Replacements in a nanobody against a bacterial response regulator

The target is a response regulator from Dyadobacter alkalitolerans: MFIKTLLKMHILIAEDDQDDQEIIKLALDRLDVNISLKMVENGQQALDYLSLLADDQLPCMAILDMNMPVMNGLQTLELMNAQQRCKQIPKVIFSTSDSADYKAKSLDHGAVDYVVKPLSLKEFVVCLDKMIDYCRGK

The starting nanobody, numbered sequentially along its chain: QVQLQESGGGLVQAGGSLRLSCAVSGITFSEAALYWYRQAPGKQRELVAIIDNLGRPNYADSAKGRFTISRDNTKNTVYLQMDNLKPEDTAVYYCNALINSRDYWGQGTQVTVSS

Modelled complex:
Amino acid sequence: MFIKTLLKMHILIAEDDQDDQEIIKLALDRLDVNISLKMVENGQQALDYLSLLADDQLPCMAILDMNMPVMNGLQTLELMNAQQRCKQIPKVIFSTSDSADYKAKSLDHGAVDYVVKPLSLKEFVVCLDKMIDYCRGK
Amino acid sequence: QVQLQESGGGLVQAGGSLRLSCAVSGITFSEAALYWYRQAPGKQRELVAIIDNLGRPNYADSAKGRFTISRDNTKNTVYLQMDNLKPEDTAVYYCNALINSRDYWGQGTQVTVSS
């Protein structure tokens, strides 16, 4: 049975910007890893997706853009951590801002990391490689 | 290259039924998780149903009891049987697949439910 490999080894990414979605996909291609990406466009879509999954189908981590319409990354982080089944999922906030305040709030609310979005594809590859260690280190 | 092609949409009276199909090529279909989404004018795209590679279905509250997702691995096709349709079900319906480290989308098929 293969569901554990595909669904357990997938990353949930909440990102509303199509250019950022595409860069993330390209960066993962360069890493040549066998980890699937499930893309959603805001925090509400992320929660809806998670709510329809069985516990053994949950993603191995979530990457949450800070700024999204409807429900932003911090709100999403807080609501995931309020649910026991989602609390165990490592959550990284991915933001264009290097604000110390946003970083402190994100970590205080249970993000395992706060990562500033880089400017180039090469830097995205490095960033993603580090972030997906949360799936590798489980 | 991966292609997803939806079909089966159209105009139907309230209370009627439609069966949507999504033919998938360029992947090992039996390993994919398959999804149906819909998007009404002026609204966010919403998840309607999931079927995993083991055939386990899950449904959004708006779909439970009326819609049935299924898959046929011999035809590389995922289906959405929609019964007792309501005007609120009017939307473009999208097929979505998660496989080979990627999230793939079809172009969508229009479903219009008239009162």

All structures, and every judgment that binding rises, falls or holds, are computed rather than measured.

Step 1. The model says Leu98→His/Asp103→Gln weakens the interface. Both positions lie in the binder's CDR3 loop. In the starting design, Leu98 rests against the target's His10, Ser36, Leu37 and Lys38, and Asp103 forms a salt bridge with that lysine. The variant cannot be placed reliably on the target, and we cannot tell which replacement matters more.

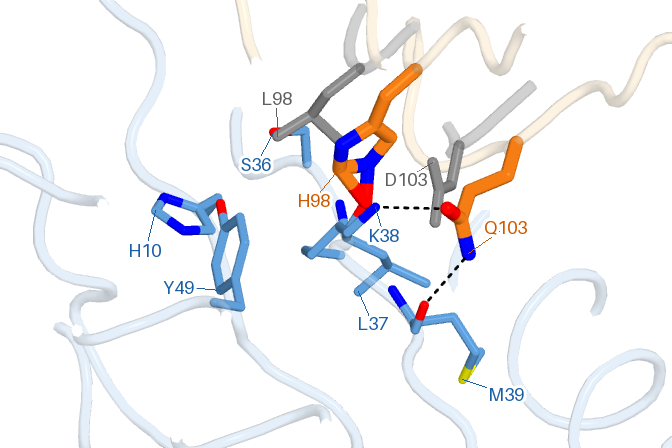
Leu98→His/Asp103→Gln, with old side chains in gray, new ones in orange and target residues, including His10, Ser36, Leu37 and Lys38, in blue. Here and below, any dashes link polar atoms that lie close in one sampled model; the text goes by what most predictions agree on, which may be fewer bonds.

Step 2. With Asp103→Ser alone in the starting design, predicted affinity falls. Again no dependable binding pose emerges. Serine is short and uncharged and cannot make the salt bridge to the target's Lys38, so the negative charge here probably matters.

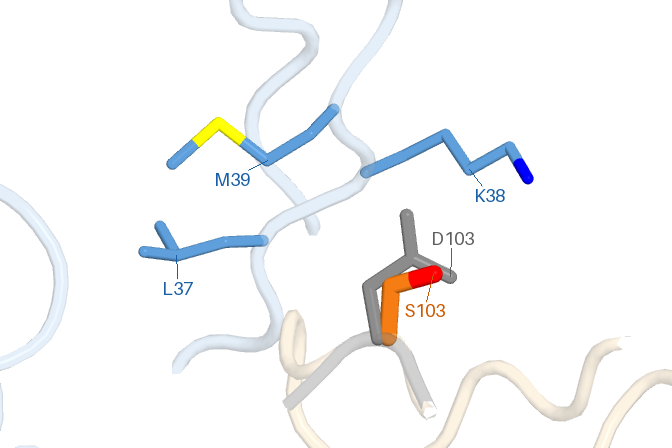
Asp103→Ser, laid onto the earlier design's pose, beside target Leu37, Lys38 and Met39.

Step 3. Bearing Leu98→Gln, the binder is predicted to bind much more strongly, and this becomes the running best. Glutamine still lies against the target's Leu37 and Lys38, and its amide adds a hydrogen bond to the Leu37 backbone, which leucine's side chain cannot do. The binder's Asn100 also gains a backbone-to-backbone bond with Leu37, and its Leu54 meets the target's Leu7. Fastening CDR3 to this target strand seems to outweigh the hydrogen bonds lost from the binder's Tyr35, Asp52 and Asn96.

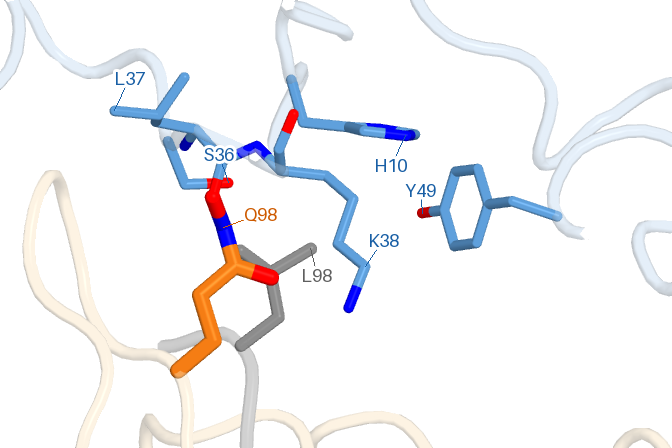
Leu98→Gln with target His10, Ser36, Leu37 and Lys38.

Step 4. The computed verdict on Arg56→Glu/Asn58→Gln is that it strongly destabilizes binding. In the running best's CDR2, Arg56 pairs with the target's Asp56 and leans on Gln57, while Asn58 hydrogen-bonds to Gln57 and the Leu52 backbone. The variant has no trustworthy pose. Glutamate may be repelled by the target's aspartate, and the longer glutamine may overshoot its partners.

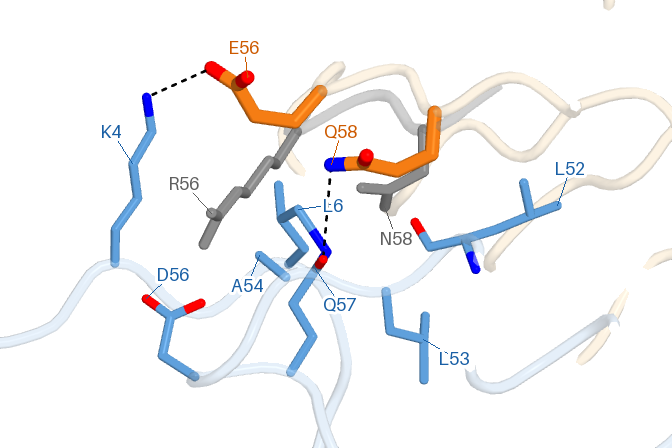
Arg56→Glu/Asn58→Gln with target Leu52, Asp56 and Gln57.

Step 5. Within the binder, Tyr35→Arg/Asp103→Thr sharply decreases predicted affinity. In the running best, Tyr35 of CDR1 lies against the target's Lys38, and Asp103 now takes the target's Lys25 as its salt-bridge partner. The model finds no convincing placement for the variant. Plausibly, arginine brings a positive charge too near one lysine while threonine gives up the attraction to the other.

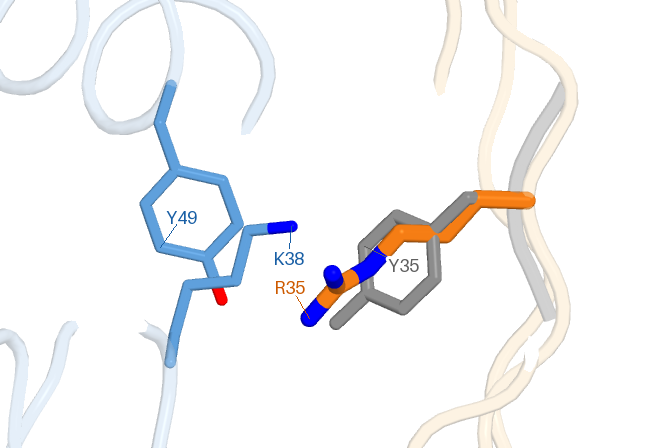
Tyr35→Arg, laid onto the earlier design's pose, beside target Lys38 and Tyr49.

Step 6. Ser101→Thr/Arg102→Tyr greatly boosts predicted affinity, and both replacements are carried forward. Before, these CDR3 contacts are polar: Ser101 hydrogen-bonds to the target's Asp29 and Lys25 backbone, and Arg102 forms salt bridges with Glu22 and Asp29. Now threonine touches the target's Leu28 and Ile35, while tyrosine rests on Asp29 and hydrogen-bonds to it. The binder's Leu54 loses its contact with Leu7. Covering nonpolar surface may be worth more than these salt bridges, though neither replacement is tested alone.

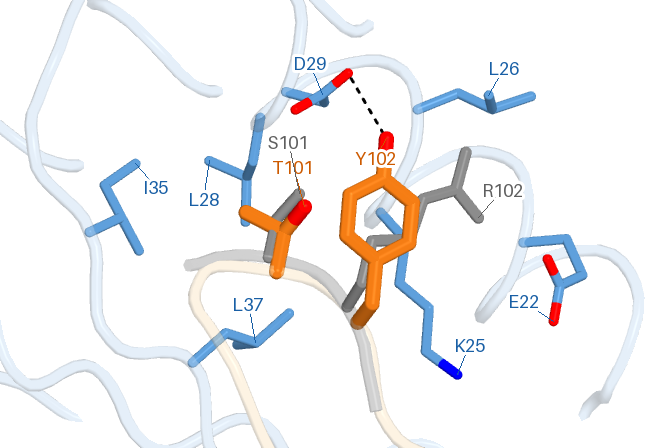
Ser101→Thr/Arg102→Tyr with target Glu22, Lys25, Leu28, Asp29 and Ile35.

Step 7. According to the model, Asn96→Glu/Thr101→Leu strengthens the interface, giving a new running best. In CDR3, Asn96 only grazes the target's Lys38, whereas the longer, charged glutamate forms a salt bridge with it. Leucine keeps threonine's contacts with the target's Leu28 and Ile35 and extends to Asp29 and Leu37, spanning helix and strand. Either gain could offset the hydrogen bond that the binder's Tyr102 loses to Asp29.

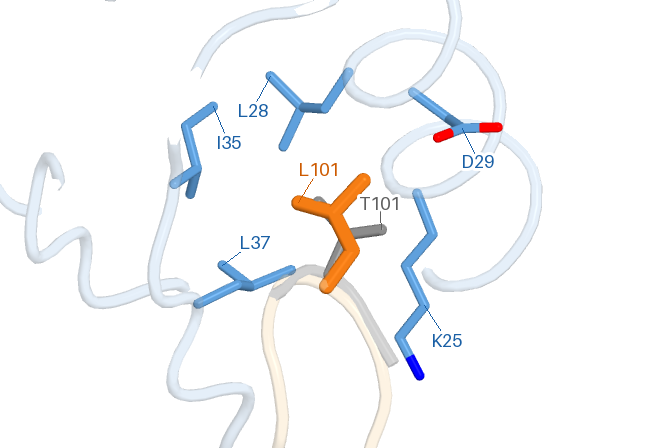
Thr101→Leu with target Leu28, Asp29, Ile35 and Leu37.

Step 8. When you put Gln98→Phe into the running best, predicted affinity falls steeply. The binder's Gln98 hydrogen-bonds to the target's Ser36 and Leu37 backbone, and a phenyl ring can make neither bond. No reliable pose results. Together with step 3, this suggests that the site rewards a suitable polar group over hydrophobic bulk.

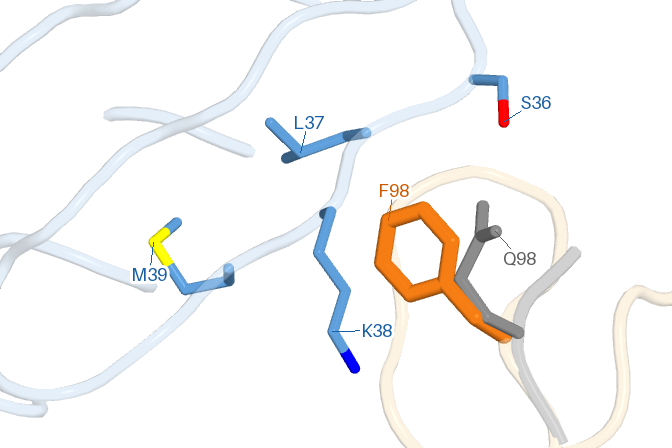
Gln98→Phe, laid onto the earlier design's pose, beside target Ser36, Leu37 and Lys38.

Step 9. Carrying Gln98→Met/Asn100→Gly, the binder is expected to bind far less strongly. Methionine, close to glutamine in size, touches the target's Leu37 and Lys38 but makes neither hydrogen bond. Glycine keeps the backbone bond to Leu37 but loses asparagine's bond to the target's Lys8, and may loosen the loop. The binder's Leu101 also slips off the target's Ile35.

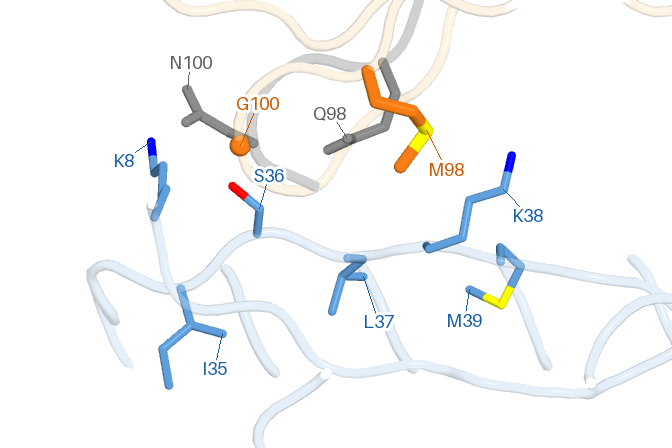
Gln98→Met/Asn100→Gly with target Lys8, Ser36, Leu37 and Lys38.

Step 10. Tyr35→Asn/Leu101→Gln is modelled as strongly destabilizing for binding. The binder's Tyr35 covers the target's Lys38 and Tyr49, but the small asparagine hardly reaches even Lys38. Gln101 gains a hydrogen bond to the target's Asp29 and gives up Ile35. Elsewhere, the binder's Asp52 gains a hydrogen bond while Asn58 and Gln98 each lose one. Poorer nonpolar coverage at both replaced positions is a likely cause.

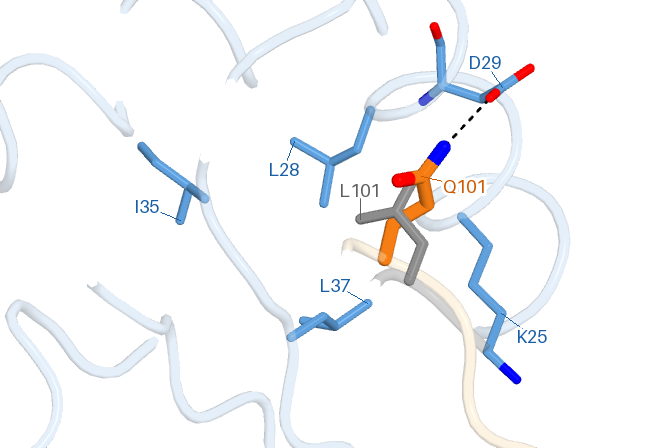
Leu101→Gln with target Leu28, Asp29, Ile35 and Leu37.

Step 11. The Arg56→Asn/Asn100→Arg change lowers computed affinity. Asn56 has no lasting contact with the target, so the salt bridge to Asp56 is gone. Arg100 retains the backbone bond to the target's Leu37 but not the bond to Lys8, whose charge it shares. The binder's Gln98 also lets go of the target's Ser36, and Leu101 of Ile35 and Leu37, so the cost may be spread over both loops.

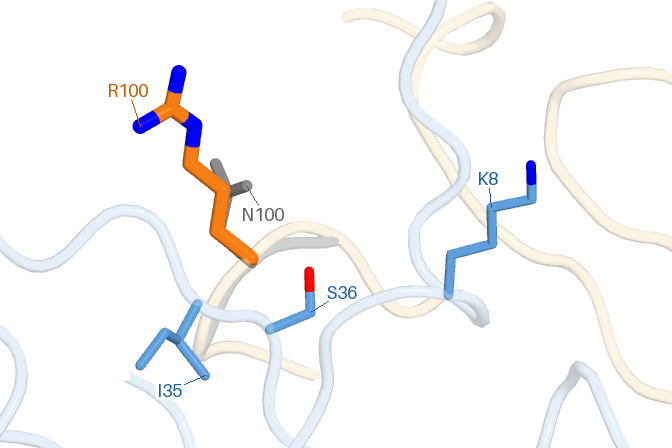
Asn100→Arg with target Lys8, Ile35 and Ser36.

Step 12. Tyr59→Lys/Asn100→Gln compromises predicted affinity. In CDR2, Tyr59 only brushes the target's Leu52, whereas lysine hydrogen-bonds to the Ser51 backbone, pairs backbones with Leu52 and touches Leu53 and Ala54. However, it sits near the target's positive Arg85, the binder's Asn58 loses its hydrogen bonds, and Gln100 misses the target's Lys8. These costs apparently outweigh the new contacts.

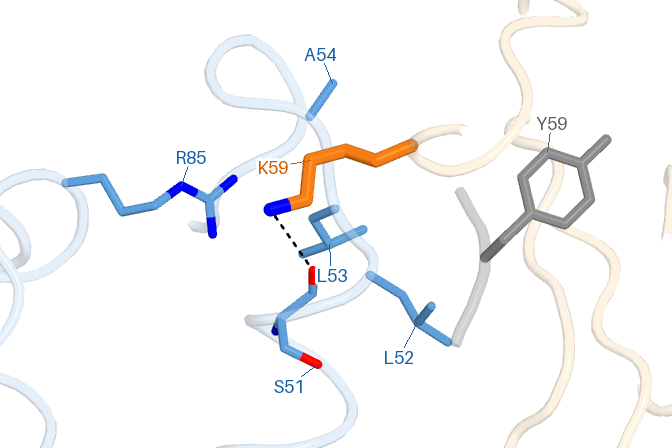
Tyr59→Lys, with the old binder laid onto the new pose, beside target Ser51, Leu52, Leu53, Ala54 and Arg85.

Step 13. The model says Glu96→Thr/Asp103→Asn weakens the interface severely. The binder's Glu96 and Asp103 form salt bridges with the target's Lys38 and Lys25 respectively, and neither neutral replacement keeps a stable contact. Asparagine is nearly the shape of aspartate, which points to charge as the missing property. The binder's Tyr35 also leaves the target's Tyr49, and Gln98 loses Ser36.

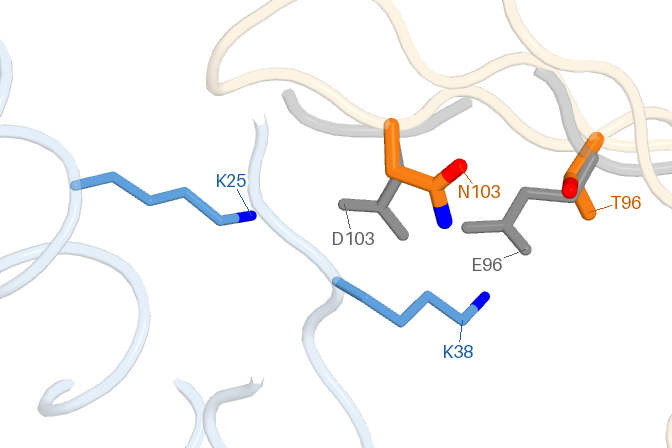
Glu96→Thr/Asp103→Asn with target Lys25 and Lys38.

Step 14. With Arg56→Asp/Leu101→His in place, predicted affinity drops a long way. The binder's new aspartate makes no sustained contact and may be repelled by the target's Asp56. Histidine touches the target's Leu28 and Leu37, but trades leucine's nonpolar contact with Ile35 for a hydrogen bond to its backbone. The binder's Tyr102 regains the target's Asp29, while Tyr35 loses Tyr49 and Gln98 loses Ser36.

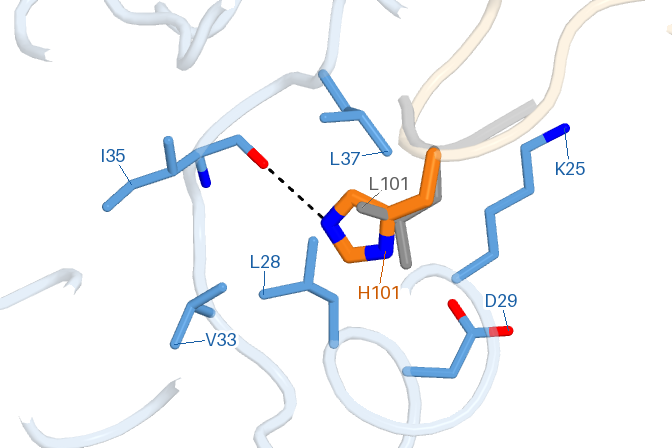
Leu101→His with target Leu28, Asp29, Ile35 and Leu37.

Step 15. Bearing Arg56→Ser/Leu101→Val, the binder is predicted to bind less strongly. Serine forfeits the salt bridge to the target's Asp56. Valine stays on the target's Leu28, Asp29 and Leu37 but, being shorter than leucine, misses Ile35. The binder's Asn53 and Tyr102 gain hydrogen bonds, while Gln98 and Asn100 each lose one. The penalty is milder than in step 14, perhaps because serine is uncharged and valine nonpolar.

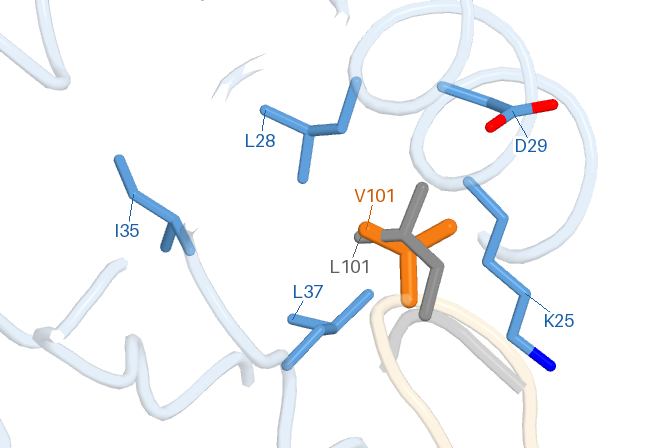
Leu101→Val with target Leu28, Asp29, Ile35 and Leu37.

Step 16. Asn100→Asp comes out about neutral for predicted binding, so the running best keeps asparagine. Aspartate preserves the backbone bond to the target's Leu37 and turns the hydrogen bond with Lys8 into a salt bridge. Either short side chain reaches the lysine, and the contacts do not explain why the added charge brings no clear gain.

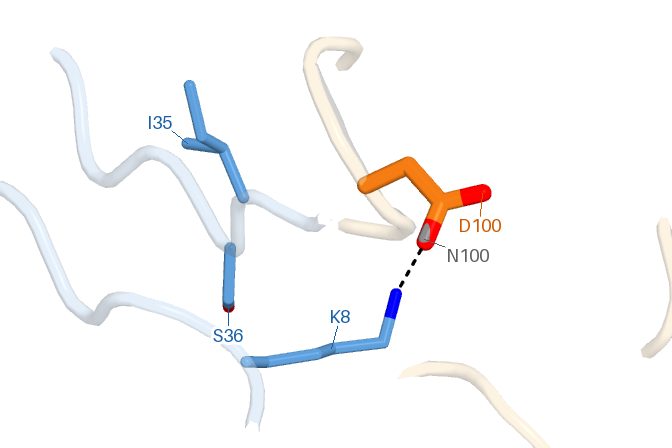
Asn100→Asp with target Lys8, Ile35 and Ser36.

The best design overall is that of step 7, predicted to bind far better than the start and with a confidently modelled interface. It carries Asn96→Glu/Leu98→Gln/Ser101→Leu/Arg102→Tyr, all in CDR3.

Its sequence is: QVQLQESGGGLVQAGGSLRLSCAVSGITFSEAALYWYRQAPGKQRELVAIIDNLGRPNYADSAKGRFTISRDNTKNTVYLQMDNLKPEDTAVYYCEAQINLYDYWGQGTQVTVSS

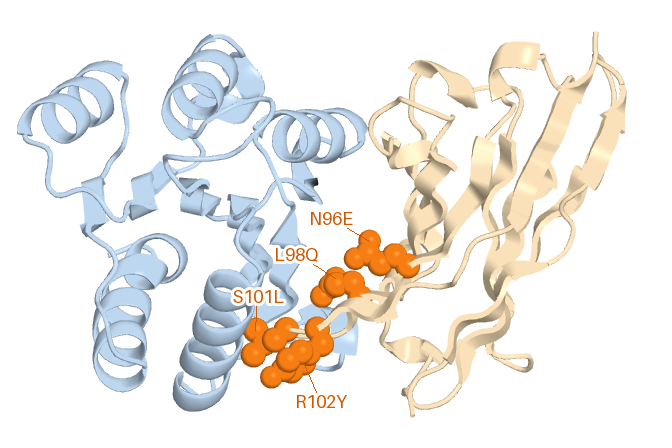
The whole final complex, with the target in pale blue, the binder in pale orange and the side chains that differ from the start as orange spheres.

The predictions favor a CDR3 that holds the target's strand from Ile35 to Lys38. On the binder, this means glutamine at 98 to hydrogen-bond with Ser36 and the Leu37 backbone, asparagine or aspartate at 100 to reach Lys8, and leucine at 101 to cover Leu28, Ile35 and Leu37. Acidic side chains at 96 and 103 meet the target's Lys38 and Lys25. Tyr102 arrives in a successful pair, but its own contribution is uncertain.

Outside CDR3, the predictions favor keeping the binder's aromatic Tyr35 against the target's Lys38 and Tyr49, its positive Arg56 opposite Asp56, and Asn58 bonded to Leu52 and Gln57. Positions that are never varied also contribute: the binder's Tyr37 and Arg45 engage the target's Lys38 and Glu41, while Leu47 and Ile50 cover Tyr49 and Leu52.

The predictions disfavor nonpolar side chains at binder position 98, polar or shorter ones at 101, loss of the acids at 96 and 103, and like charges facing each other, notably an acid at 56. Most of this evidence comes from paired replacements, so the firmest single-position lessons are glutamine at 98 and aspartate at 103.